A valine sits in a short loop near the N-terminus of phytanoyl-CoA dioxygenase from Actinomycetes, at a site that also includes two phenylalanines and a pair of glutamates. This enzyme is the target of a 68-residue helical minibinder. Every structure here, and every verdict on whether a mutation helps binding, comes from computation rather than measurement.

Target: MATVTFLDETVSGERRDGLALAGLPDALTARELIRLRVREEVARHNAAPYGRFAGLVQPEEPQPGWLRRLDWERQADIAERAFLRNGFFMLAGDRQIEELDELVDLTGDPELVFIKLVPLVGG

Starting binder: MSLVERALLEVARENGIKPRSEELLEMMEEAAERIYDVLKESGLSEDEIVERLITILQLIVRRVRRQQ

In silico complex, binder last:
Amino acid sequence: MATVTFLDETVSGERRDGLALAGLPDALTARELIRLRVREEVARHNAAPYGRFAGLVQPEEPQPGWLRRLDWERQADIAERAFLRNGFFMLAGDRQIEELDELVDLTGDPELVFIKLVPLVGG
Amino acid sequence: MSLVERALLEVARENGIKPRSEELLEMMEEAAERIYDVLKESGLSEDEIVERLITILQLIVRRVRRQQ
């Protein structure tokens, strides 16, 4: 059983401590890791849904402002598309994870760094 | 030469990107300019900005080439 820590890094290189998931198999694809991260983020958001979603990717359509529950599967699909469109990059150590179906070794309880190309990049 | 141009030239040189790769170079230039707009407000030195541009552009190039 492995634990993965998801860390976010800004364009300028600042890192924030992130979400950890335990109890994982020794290897998972990047797709599976993205979806597991998003599922947990959405679950945490939906437990107290009074702010902007702080997860990997923003929803494509605004939700009503007074209650903003999210569908985790829809968010995970958005995240997969964002990966394919260079909205963020994934690194294991110094190694870039380049494809959704690439298998990622988790036996070292790795930190996976997500570099988000600024959500404010408008083009 | 601007910082964006320095980074673009270095990434193109390191990856063997030729002028005939107009689509890739246009995408890289657009991304680099938008990334620079964020970095110029970050407090980084000019050399640090160039290094971050190069780092991120390399990630983009590797992804685009994998998709081909």

At the start, the binder's second helix lies against target V11 and S12, while its third runs from that loop across target F89 to E98 and E99. Each round mutates the working design, the best binder so far, and is judged against it.

Problem. Binder I56, in the third helix, rests against target V11 and L117. What does I56A do?

Solution. The mutation is predicted to be harmful. The variant has no reliable placement on the target, probably because alanine is too short to fill the space between these hydrophobic residues. I56 stays.

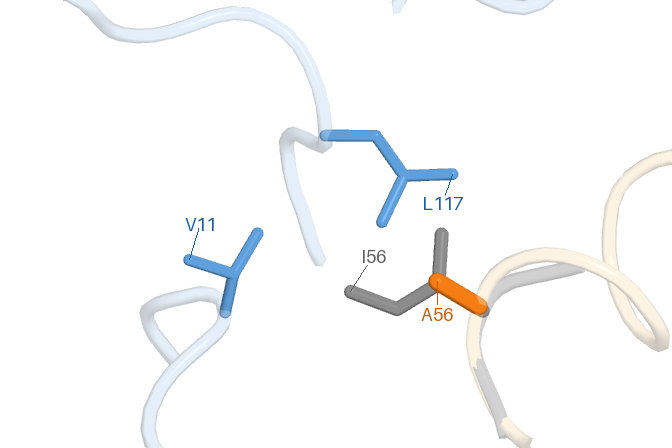
I56A beside target V11 and L117, with the old side chain gray, the new one orange and target residues blue, as in all close-ups. Throughout, dashed lines are the polar contacts of just the one model drawn; the text counts only contacts that most of the models share.

Problem. How does the binder fare with S42D in the second helix and I60M in the third?

Solution. The calculation favors the pair, and both enter the working design. S42 only grazes target S12, whereas D42 sits against it and forms a hydrogen bond, as suits a carboxylate near a serine. M60 keeps isoleucine's contact with target F89. The new bond may explain the gain, but neither mutation is tested alone.

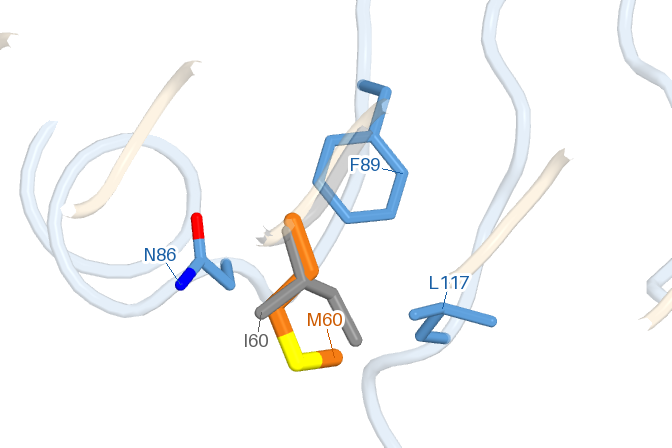
I60M with target N86, F89 and L117.

Problem. What follows from R52Y in the third helix?

Solution. It is strongly disfavored by the calculation. R52 forms a salt bridge with target E9, hydrogen-bonds to the backbone of T10 and V11, and leans on S12. Tyrosine has neither the charge nor the spread of donors to do this, which likely explains why the variant finds no dependable binding position.

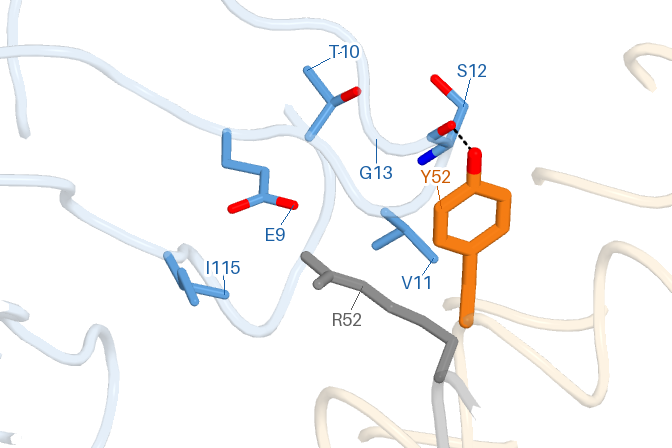
R52Y with target E9, T10, V11, S12 and G13.

Problem. Binder L59, in the third helix, lies against target F89 and Q96, with a backbone hydrogen bond to Q96. What does L59M change?

Solution. It is predicted to be harmless, with no clear benefit. Flexible methionine keeps those contacts and reaches target I115, and binder R62 gains a hydrogen bond to target Q96, while binder R63 slips off target E98. The extra reach does not improve the outcome, so L59 remains.

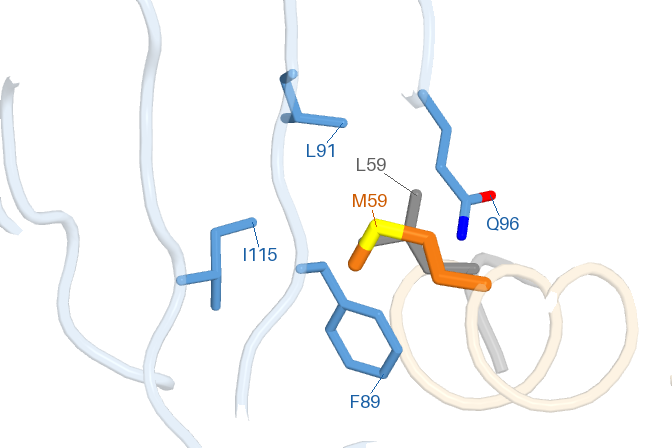
L59M with target F89, L91, Q96 and I115.

Problem. What about V38I in the second helix with R63K in the third?

Solution. The calculation neither favors nor disfavors them. I38 touches target V11 as valine does. K63, still long and positive, keeps arginine's contacts with target F83 and F89 and its hydrogen bonds to N86 and the F83 backbone, but loses E98. Neither mutation is kept.

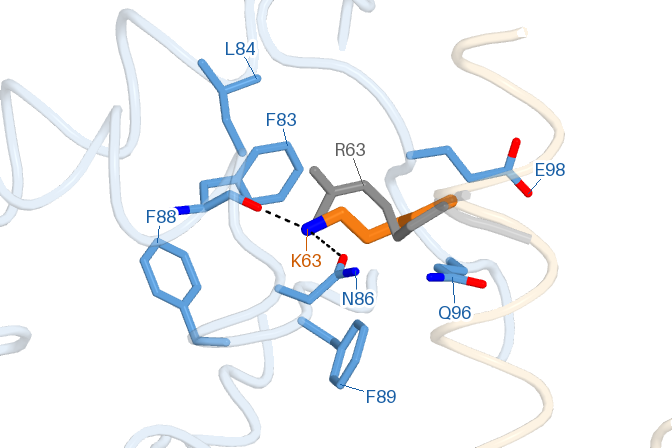
R63K with target F83, N86, F89 and E98.

Problem. Binder L39, in the second helix, sits against target V11 and S12. What is the effect of L39K?

Solution. The change is predicted to be very harmful. No trustworthy complex emerges, plausibly because a charge now occupies a place where leucine shields the nonpolar valine.

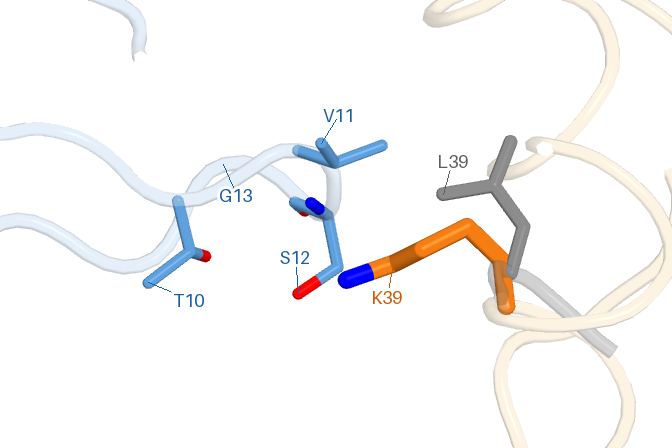
L39K, laid onto the earlier design's pose, with target T10, V11, S12 and G13.

Problem. How do I35F, L39T and L59V perform together?

Solution. The calculation strongly disfavors the trio, and its placement is uncertain. Binder I35 and L39 both meet target V11 from the second helix. Phenylalanine may crowd that spot and threonine may cover it poorly, while valine at 59 has less reach toward target F89. Their separate effects are unknown.

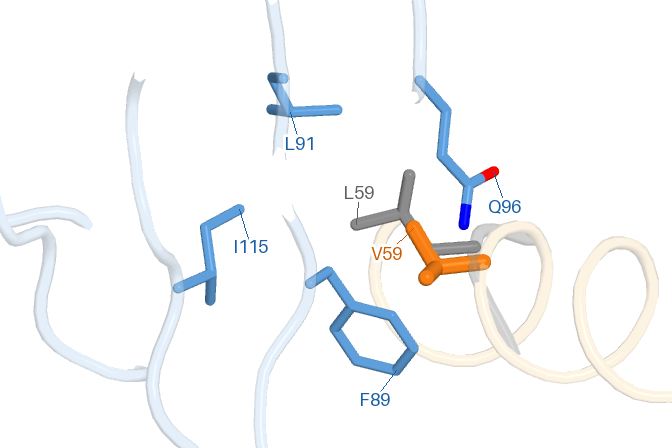
L59V, laid onto the earlier design's pose, with target F89, L91, Q96 and I115.

Problem. Next come R34E in the second helix, L44A in the following loop and Q67R near the C-terminus. What results?

Solution. Together they are predicted to be very harmful. R34 lies against target L120 and hydrogen-bonds to its backbone, which glutamate fails to do. A44 gives up leucine's faint touch on target S12, and binder D42 loses its snug fit there. R67 preserves glutamine's bond to the target L84 backbone and adds contact with that residue. Weaker support at L120 and S12 may be responsible, but no single mutation can be blamed.

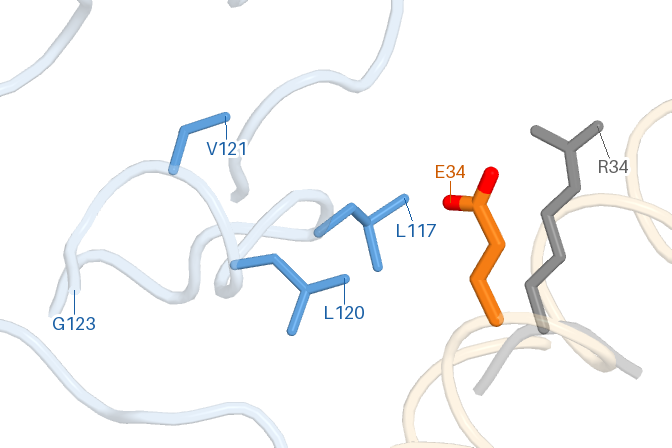
R34E with target L117, L120, V121 and G123.

Problem. What happens with L39Y, L59M and R66Q?

Solution. This set is heavily disfavored by the calculation, with no credible bound arrangement. Tyrosine may be too bulky against target V11 and S12, and glutamine cannot make the salt bridges that R66, late in the third helix, forms with target E98 and E99. L59M is harmless alone, so suspicion falls on the other two.

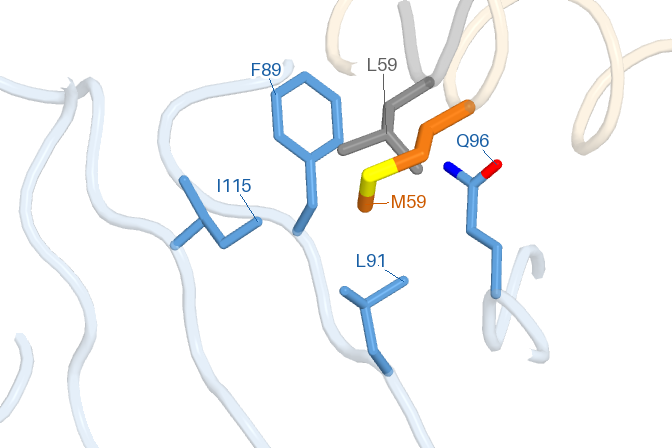
L59M, laid onto the earlier design's pose, with target F89, L91, Q96 and I115.

Problem. How does the design respond to L39P, I56V and V64A?

Solution. Severe harm is predicted, and the binder's position becomes unclear. Proline could distort the second helix where L39 meets target V11, and valine shortens I56 on the same patch. V64, in the third helix, hardly reaches target N86. This is another loss involving position 39, though the mutations are not separated.

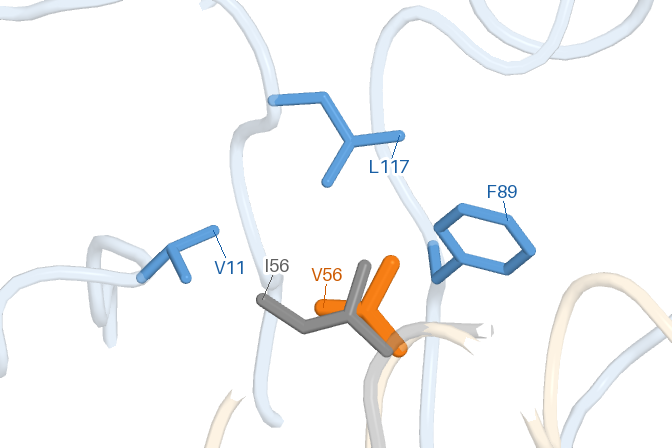
I56V with target V11, F89 and L117.

Problem. What if R52Y is combined with L59W?

Solution. The calculation strongly disfavors the combination, which cannot be placed reliably. Removing the arginine that grips target E9 and the adjoining loop is already very harmful alone, so this round says little about tryptophan near target F89.

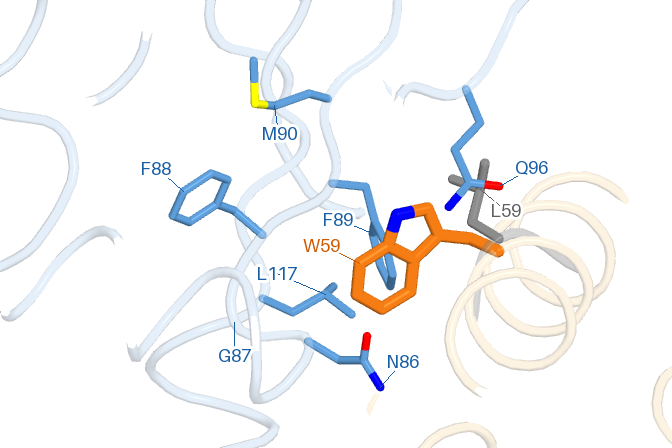
L59W, laid onto the earlier design's pose, with target N86, F89, Q96 and L117.

Problem. Binder R66 forms salt bridges with target E98 and E99. What does R66A do?

Solution. It is predicted to be helpful and joins the working design. A66 still touches E99, but the salt bridges vanish. Binder R63 trades its hydrogen bond to target N86 for one to the L84 backbone, which binder Q67 releases. These contacts do not explain the gain, although exposed salt bridges often contribute little and alanine suits a helix.

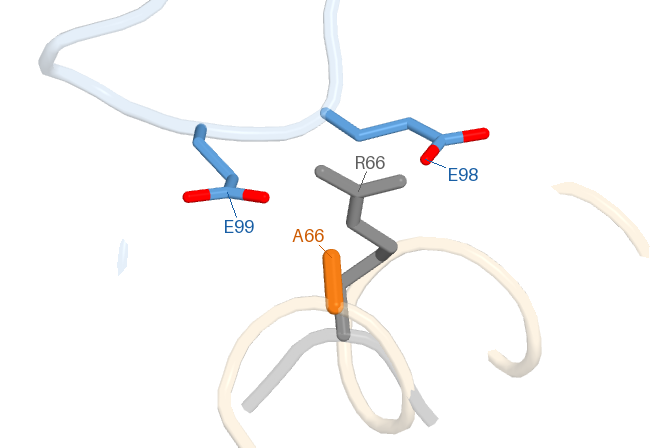
R66A with target E98 and E99.

Problem. How does V4A, in the first helix, fare alongside L59M?

Solution. The pair is disfavored by the calculation. Position 4 has no lasting target contact before or after, and M59 again adds target I115 to leucine's contacts. Since L59M is harmless on an earlier working design, V4A may be weakening the binder's own fold, but the interface offers no explanation.

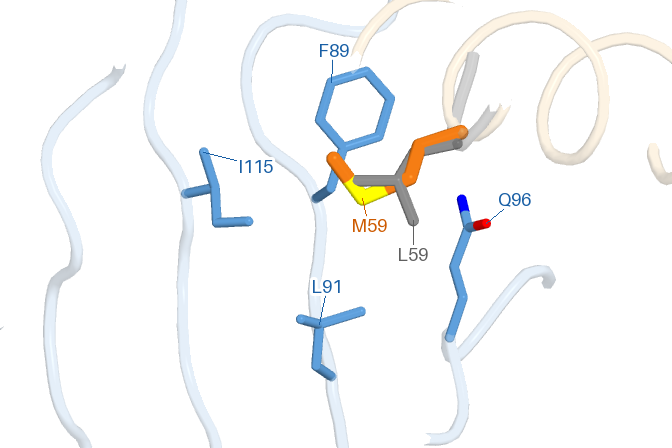
L59M with target F89, L91, Q96 and I115.

Problem. What comes of A12L in the first helix with E22R and A31Q in the second?

Solution. The calculation favors them, and all three are carried forward. Binder positions 12 and 22 make no stable target contact in either form, but the longer Q31 reaches target L120, which alanine does not. Binder R52 settles against target S12, and binder R63 and Q67 recover their hydrogen bonds to target N86 and L84, respectively. The gain could come from the new contact, a steadier fold or both.

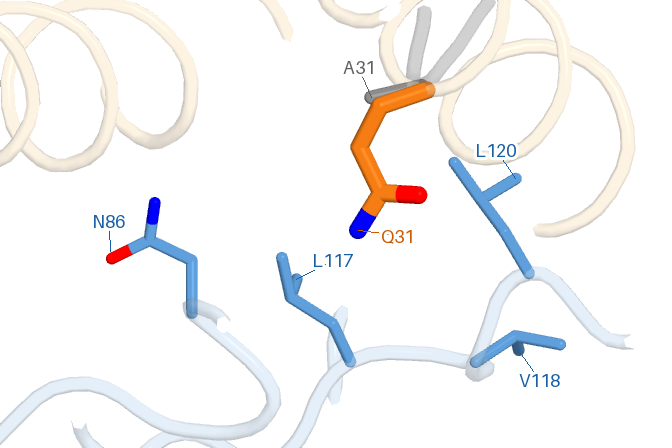
A31Q with target N86, L117, V118 and L120.

Problem. Binder R34 now simply rests on target L120. What is the effect of R34N?

Solution. It is predicted to be harmless, though not helpful. The shorter asparagine loses L120, and binder R52 eases off target S12. The L120 contact seems dispensable here, perhaps because binder Q31 also supplies one. R34 is retained.

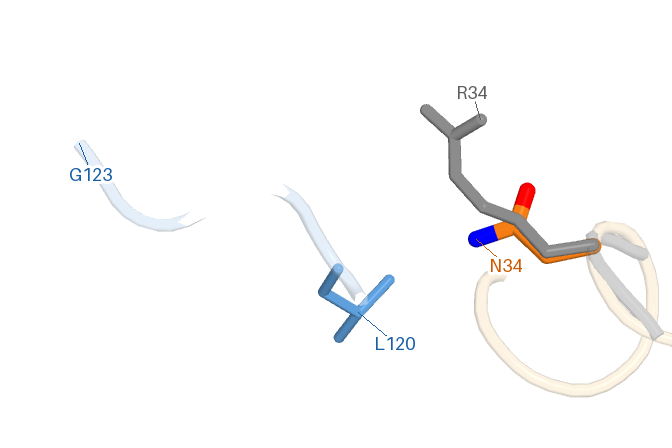
R34N with target L120 and G123.

Problem. How do L24R and M27E, in the second helix, fare with L59M?

Solution. They are predicted to be very harmful as a group. Positions 24 and 27 have no lasting target contact before or after, and M59 makes its usual contacts. Yet binder R63 pulls away from target F89 and E98, and binder R52 from target S12. Charging two hydrophobic positions may disturb the helical bundle and thereby the interface.

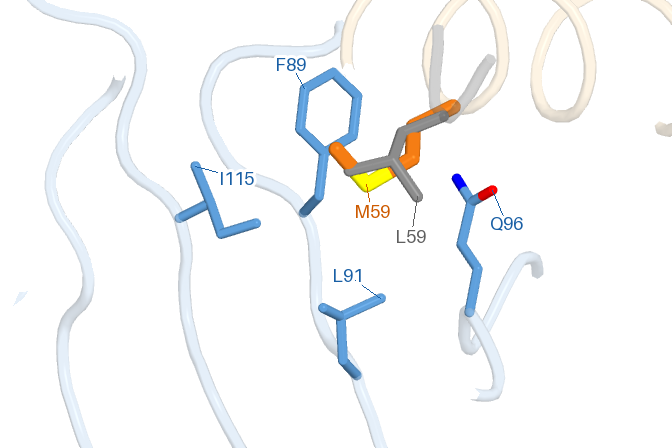
L59M with target F89, L91, Q96 and I115.

Problem. What does L59W do alone?

Solution. The calculation shows no real preference. Tryptophan keeps leucine's contacts with target F89 and Q96 and extends to L91 and I115, while binder R52 loosens against target S12. There appears to be room for a large ring but no reward for it, so L59 stays.

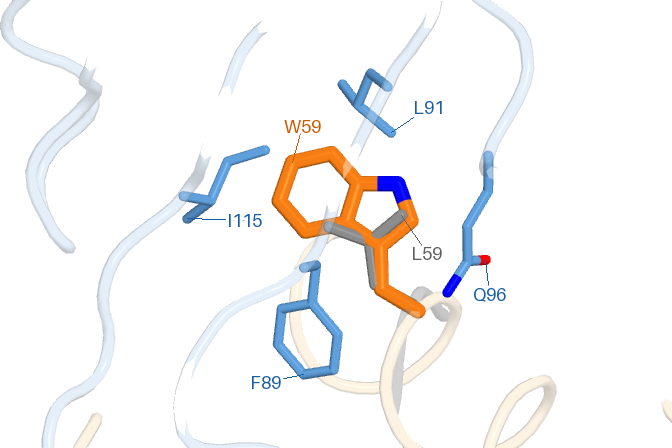
L59W with target F89, L91, Q96 and I115.

The best design carries A12L, E22R, A31Q, S42D, I60M and R66A. It is predicted to bind far better than the starting binder, and its modelled interface is confident.

Final binder: MSLVERALLEVLRENGIKPRSRELLEMMEEQAERIYDVLKEDGLSEDEIVERLITILQLMVRRVRAQQ

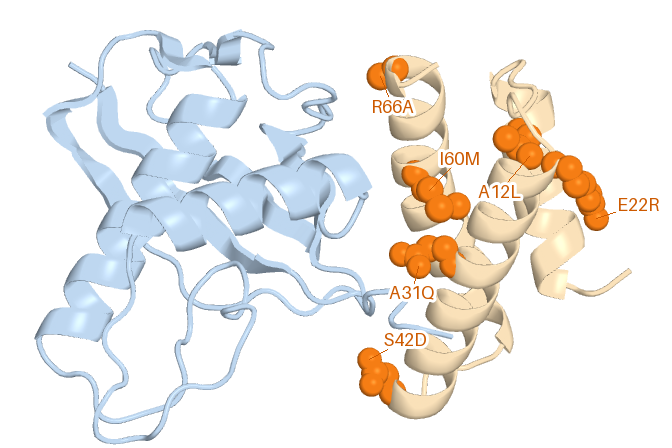
The final complex, with the target pale blue, the binder pale orange and side chains that differ from the start as orange spheres.

The predictions favor a close grip on the target's V11 loop: arginine at binder position 52 for target E9 and the loop backbone, and aliphatic side chains such as L39 and I56 around the valine. Binder D42 at target S12, M60 at F89 and Q31 at L120 belong to favored combinations, without individual credit.

Around target F89 there is more freedom. Binder position 59 accepts leucine, methionine or tryptophan, and position 63 suits a long, positive side chain that donates hydrogen bonds near target F83 and N86. At position 66, alanine is favored over arginine despite the nearby glutamates.

The predictions argue against tyrosine at 52, alanine at 56 and lysine at 39, and every other replacement of L39 occurs in a strongly disfavored set. More tentatively, they warn against shrinking or charging binder residues such as V4, L24 and M27, which may hold the helices in place.